# Mutating a minibinder against a barnase inhibitor

The surface covered by this binder was a mostly helical patch on a barnase inhibitor from Enterobacterales, with hydrophobic side chains lying beside polar and charged ones. The binder was an 87-residue miniprotein. All structures and outcomes described here were computed rather than measured, so the predicted effects on binding may be mistaken.

Target sequence: MYRNVIIEGDEVDSERDFHRVIANALDFGEYYGNNTDALWDMLSSGMACGVCINWKKSSVSRKKLGSTFDVIVCLFEKTKDRYQGKGSEKEFEFTLE

Starting binder: SMSREEELEEIVDRVRAVVKGMKDKKAAFKAFKLLMKFERRVEEEGPTDEEIAEYLREAIEEIIELVRREVGDEEVVEELERLLREV

Folding the sequences together gives this model.
């Protein structure tokens, strides 16, 4: 069973907001670098295992974040591929709503 | 009527759409990172519209080179070159 994480897209006004939200939700800790390279390090290290991210109102976030949004989505796709086939307790999933 | 800033934003949107449609997902990721770099530069430097256009041309040129080098999809290259001419 996934641990469900909700990102409220209309509350993410900047990349800094996104990093704050994801770091709190997945408990990245105080040494998290708050950038997309750091995000990949955390996701690829197993912090995303068994997590389902529901990004609500994601089109609002995309507007605010620009191509940073697309980079983040690419990282979510890479994470999903990394854990594919491990059973739902260990897989990663996300939705853009 | 559409301002220069709005025209440049529309071109950026169209470049993102081209990149999103690429079959080579590793190349698409690299291209999105180049677009992110451009957008951060604009945000951080507060440039004039003409400077934004120059930065955008540079970003599109980098993406074209990336596609030629790593994908070789001439249809994508031609579409990006068309967008470059609109800047």

On the target, V71, C74 and L75 formed the hydrophobic part of the patch. Next to them lay S67, T68 and D70, with G66 in a loop and the charged E15 and R62 nearby.

The binder's second helix supplied most of the starting contacts, through F29, F32, K33, M36, E39 and R40. Of these, K33 rested against target V71, and R40 formed a salt bridge with target E15. R16 reached the target from the first helix. Each candidate was made from the best design so far, called the template, and compared with it.

## F32->K

Binder F32, in the second helix, lay against target D70 and C74. The first candidate replaced its aromatic ring with a flexible, positively charged lysine.

This variant was predicted to perform far worse than the template, and it had no reliable bound arrangement. Lysine might have paired with D70, but any such attraction apparently could not replace the broad nonpolar face of the ring. The starting design remained the template.

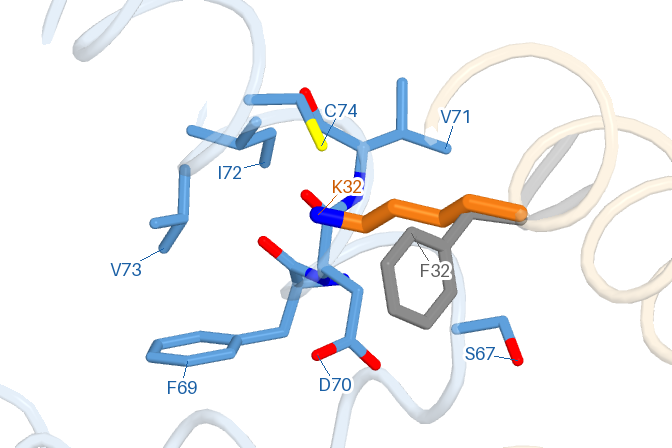
F32->K overlaid on the template's pose near target D70, V71 and C74, with the old side chain in gray, the new one in orange and target residues in blue. Only one of the repeated predictions is pictured each time, with dashes for its possible hydrogen bonds; only those that persist from model to model count as bonds in the text.

## D13->E and E39->N

Binder D13, in the first helix, had no steady contact with the target. E39, in the second, sat against target G66 and S67 and hydrogen-bonded to S67, including its backbone. This candidate lengthened the former and made the latter shorter and neutral.

The pair fell far below the template in predicted binding and was dropped. Its position on the target was uncertain. Asparagine may have been unable to reproduce the bonds to S67, although the two mutations could not be judged separately.

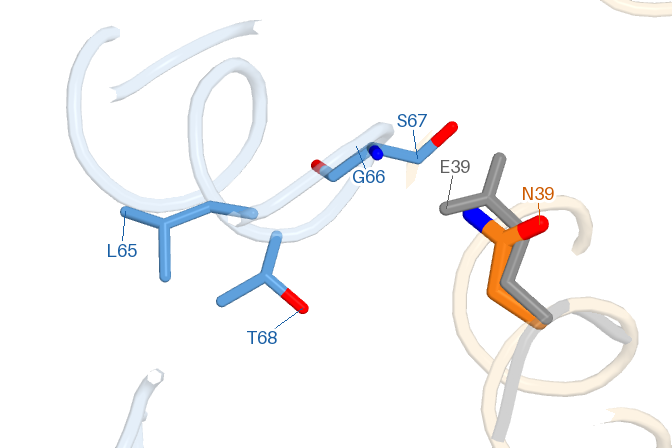
E39->N superimposed on the template's pose beside target G66, S67 and T68.

## F29->Q and L35->V

Both positions lay in the binder's second helix. F29 covered target C74 and L75, while L35 only grazed target S67.

Predicted affinity decreased sharply with these mutations, and the template stayed. No dependable complex emerged. Glutamine put a polar amide where a hydrophobic ring had been, and valine is less comfortable in a helix than leucine, so either could have been responsible.

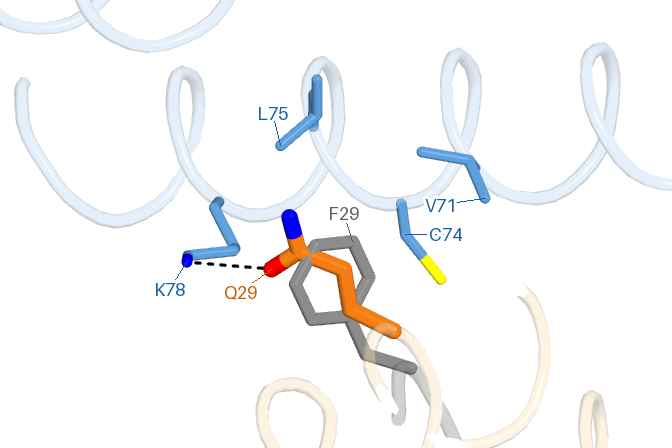
F29->Q with target V71, C74, L75 and K78.

## E39->Q

This candidate changed only binder E39, the hydrogen-bonding partner of target S67. Glutamine has nearly the shape of glutamate but carries no charge.

The predicted effect was much weaker binding, with no settled placement on the target, and E39 was kept. Because length was preserved, the result pointed to the carboxylate itself. Its charged oxygens are strong hydrogen-bond acceptors, well suited to a serine hydroxyl and a backbone NH.

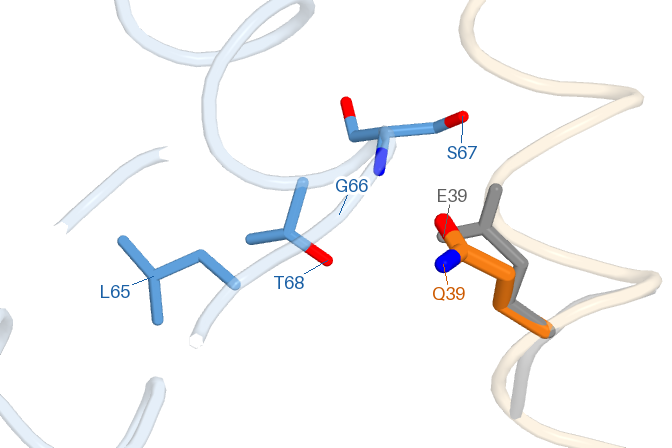
E39->Q laid over the template's pose next to target G66, S67 and T68.

## F32->W

Here binder F32, which contacted target D70 and C74, became tryptophan. The side chain stayed aromatic but gained a second ring.

In short, the prediction was far worse binding, so the template was unchanged. The variant could not be placed on the target with confidence. Aromatic character alone seemed insufficient, perhaps because the larger indole did not fit the space that phenylalanine occupied.

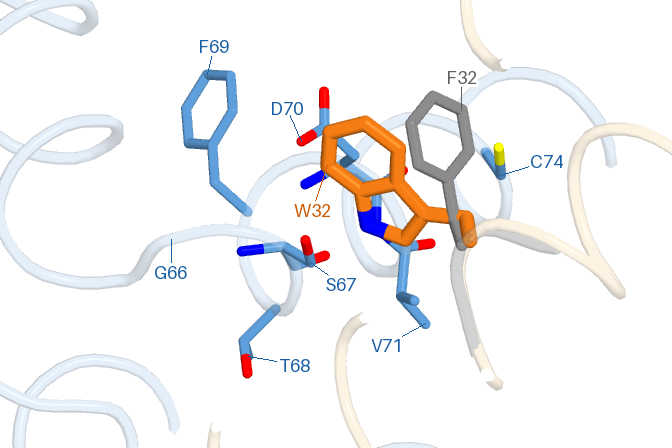
W32 and the original F32, overlaid in the template's pose near target D70, V71 and C74.

## L35->I

Binder L35 made only glancing contact with target S67. Isoleucine has the same atoms as leucine, with the branch moved next to the backbone.

The variant was expected to perform much worse than the template and was set aside. It had no well-defined binding position, which so marginal a contact did not explain. One possibility was that branching near the backbone disturbed the second helix or its fit within the binder.

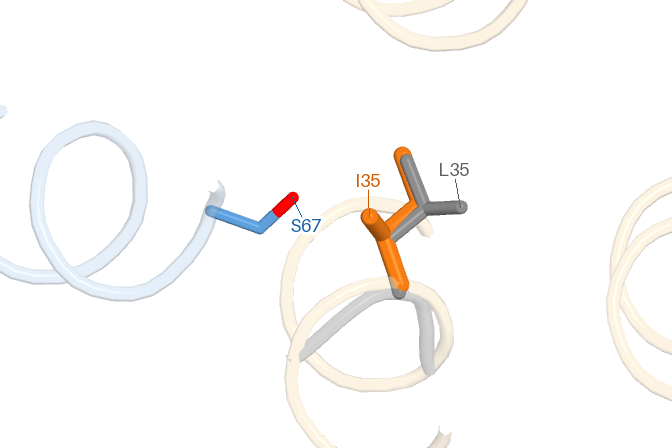
L35->I mapped onto the template's pose, with target S67.

## F32->Y

This mutation added a hydroxyl to the tip of binder F32, the ring lying against target D70 and C74.

The candidate underperformed the template by a wide predicted margin and was not adopted. Its docking was unresolved. A hydroxyl needs both room and a hydrogen-bonding partner, and this site may have lacked one or both. Together with lysine and tryptophan, it suggested a close fit around an unmodified phenyl ring.

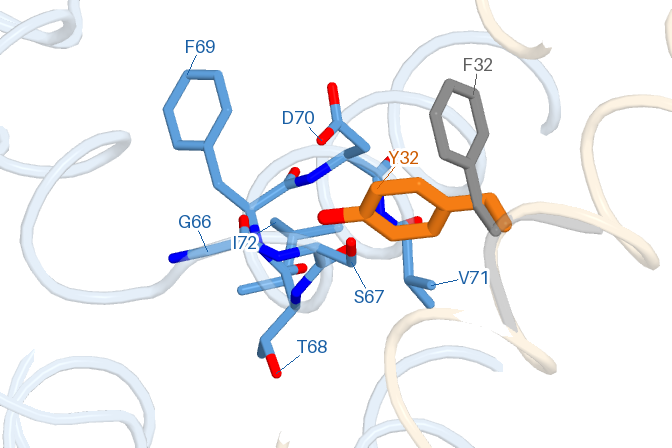
F32->Y superimposed on the template's pose among target S67, D70 and V71.

## M36->F

Binder M36, one helical turn beyond F32, touched target S67, T68 and V71. Phenylalanine replaced its flexible chain with a rigid ring.

Computed affinity dropped steeply, and no convincing complex formed, so methionine stayed. A methionine can bend around neighboring atoms, whereas a ring has few ways to make room. The added bulk probably kept the two proteins from meeting closely.

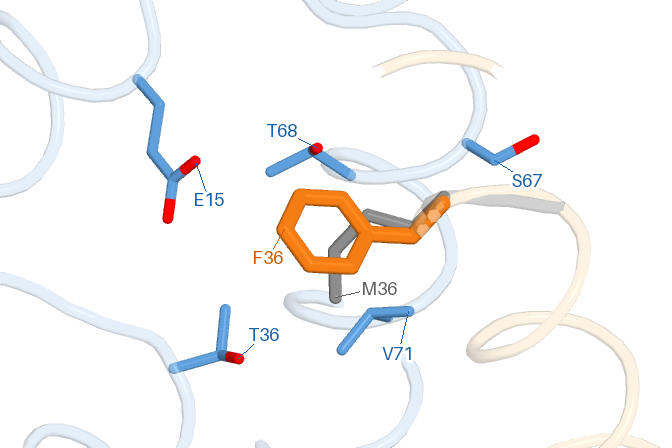
M36->F overlaid on the template's pose near target S67, T68 and V71.

## L35->P

Binder L35, with its light touch on target S67, was next changed to proline.

Binding was predicted to become far weaker, and the template again stood. The variant found no consistent position on the target. Proline lacks the backbone NH needed for helical hydrogen bonding, so it plausibly distorted the helix that presented F32, M36 and E39.

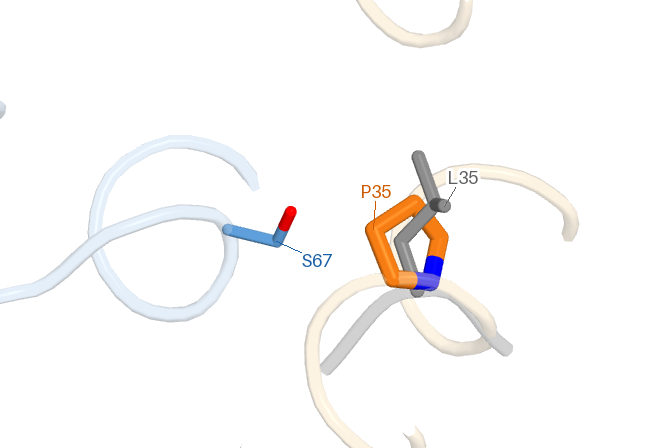
L35->P laid over the template's pose beside target S67.

## F29->L and L35->M

Binder F29, lying over target C74 and L75, became the smaller but still hydrophobic leucine. L35, at the fringe of target S67, became the unbranched methionine.

The prediction this time was far better binding, and the candidate became the new template. L29 kept the contacts with target C74 and L75 and also reached V71, while M35 still only brushed S67. Elsewhere on the binder, R16 gained a hydrogen bond to the backbone of target G66 and a salt bridge with D70, and M36 lost its contact with S67.

Leucine may have nestled more closely into the hydrophobic patch, letting the binder settle so that R16 met new partners. Methionine could also have helped by adjusting the binder's internal packing. Neither mutation was tested alone, so the credit belonged to the pair.

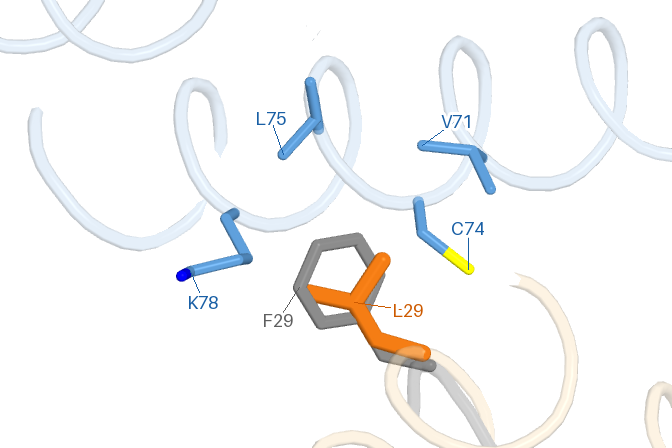
F29->L with target V71, C74, L75 and K78 around it.

## R16->H

In the new template, binder R16 lay against target G66 and hydrogen-bonded to its backbone and to S67. It also formed the salt bridge with D70, though it sat close to the like charge of target R62. Histidine is shorter and usually neutral.

The variant was modelled as performing far worse than the template, with no trustworthy bound position, and was discarded. Histidine probably lacked the reach and charge to maintain arginine's polar network. Any relief from repulsion by R62 did not appear to compensate.

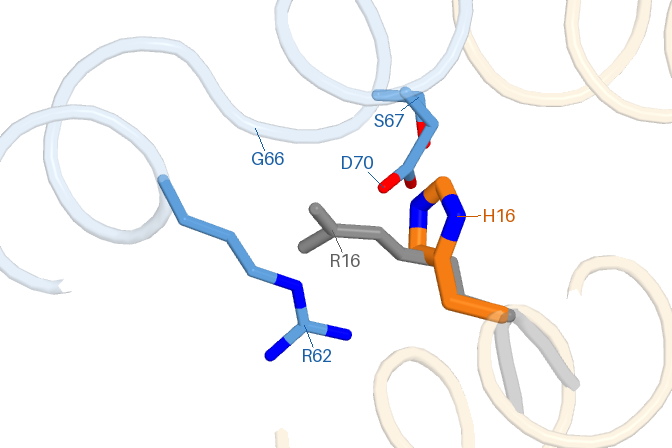
R16->H overlaid on the template's pose near target R62, G66, S67 and D70.

## F32->Y alongside L29 and M35

Binder F32 still rested on target D70 and C74, and tyrosine was now tried in the updated template.

Its predicted binding fell far short of the template's, so phenylalanine was retained. Once more, the complex was poorly defined. The same outcome in two backgrounds strengthened the inference that the hydroxyl itself was unwelcome here.

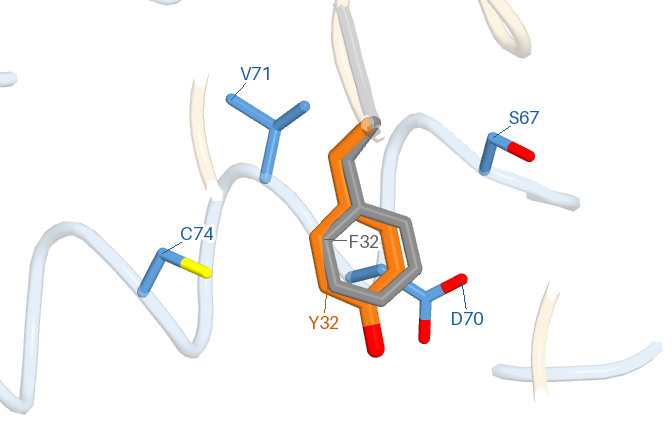
F32->Y mapped onto the updated template's pose beside target S67, D70, V71 and C74.

## D13->N

Binder D13 made no persistent contact with the target. Asparagine preserved its size while removing its negative charge.

Predicted affinity decreased greatly, the binder's placement became uncertain, and D13 was kept. Interface contacts offered no explanation. The aspartate might have stabilized the first helix or oriented R16 one turn away, but that remained speculation.

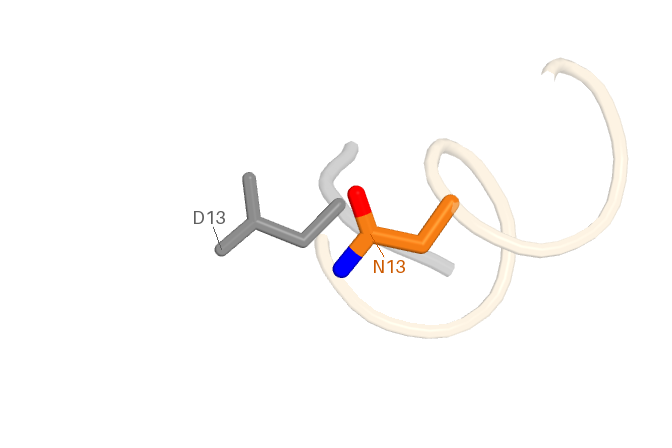
D13->N on the binder, with no target residue close enough to be drawn.

## R16->F

This candidate put a nonpolar ring in place of binder R16, the partner of target G66, S67 and D70.

The computed effect was much weaker binding, and the template did not change. No credible bound arrangement was found. Phenylalanine can form neither a salt bridge nor conventional side-chain hydrogen bonds, so it likely brought bulk to a polar site without satisfying the groups there.

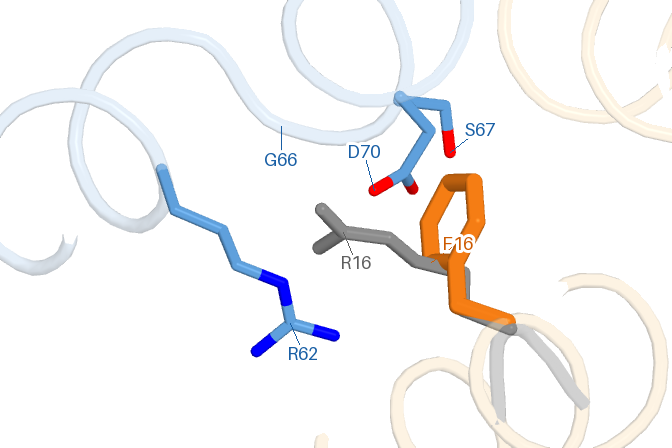
R16->F superimposed on the template's pose among target R62, G66, S67 and D70.

## R16->A

Alanine cut binder R16 back to a methyl group, removing the atoms that bonded with target G66, S67 and D70.

The predicted result was worse binding, though the loss was smaller than with histidine or phenylalanine. Arginine stayed. A16 made only faint contact with target R62 and D70. Taken together, these variants suggested that losing arginine's interactions was costly, and that an ill-fitting ring added a further penalty.

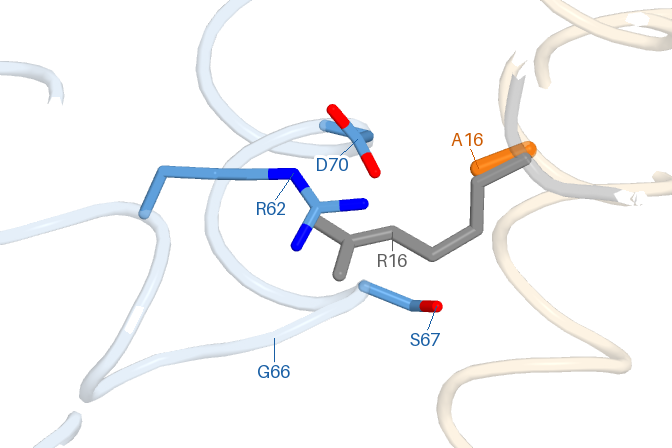
R16->A with target R62, G66, S67 and D70.

## M36->A

In the current template, binder M36 leaned on target T68 and V71. Alanine removed most of that side chain while keeping a strong preference for helix.

This variant was predicted to perform better than the template and replaced it. A36 gave up the contacts with T68 and V71 and sat against target S67 instead. A small side chain may have let the helix approach more comfortably, which would also fit the earlier loss with bulky phenylalanine.

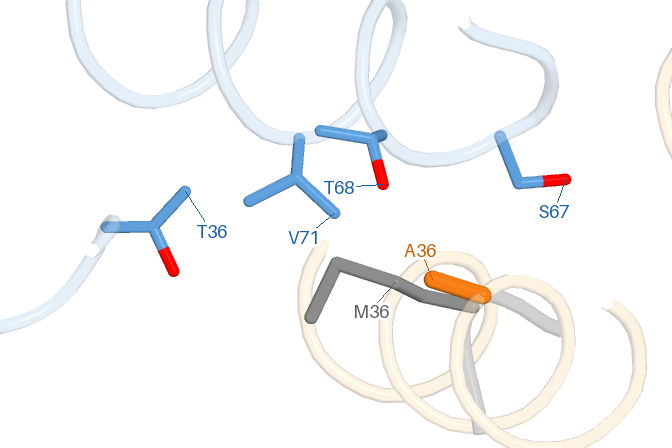
M36->A beside target S67, T68 and V71.

## The final design

The best design overall carried F29->L, L35->M and M36->A. It was predicted to bind far better than the starting design, with a confidently modelled interface.

Final binder: SMSREEELEEIVDRVRAVVKGMKDKKAALKAFKLMAKFERRVEEEGPTDEEIAEYLREAIEEIIELVRREVGDEEVVEELERLLREV

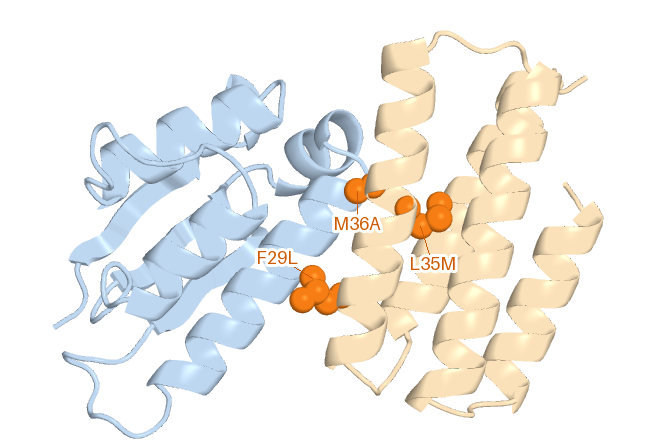
The whole final complex, with the target in pale blue, the binder in pale orange and the side chains that differ from the start as orange spheres.

## What this target wants from a binder

The predictions favored close nonpolar coverage of the target's hydrophobic patch. Binder L29 lay across V71, C74 and L75, and F32 met D70 and C74. Position 32 was exacting, as lysine, tryptophan and tyrosine all fared much worse. K33 also contacted V71 but was never varied.

Beside that patch, the predictions favored specific charged side chains. Binder R16 supplied the reach and charge for target D70 and the G66 backbone, while the carboxylate of E39 hydrogen-bonded to S67. Binder R16 and K20 both ended near target R62, a possible source of repulsion, yet no tested replacement for R16 helped.

At position 36, facing target S67, small alanine was preferred and a bulky ring was best avoided. Position 35 accepted methionine in combination with L29, but not isoleucine or proline, suggesting that it needed a helix-friendly residue. The predictions also favored keeping D13, even though it had no steady contact with the target.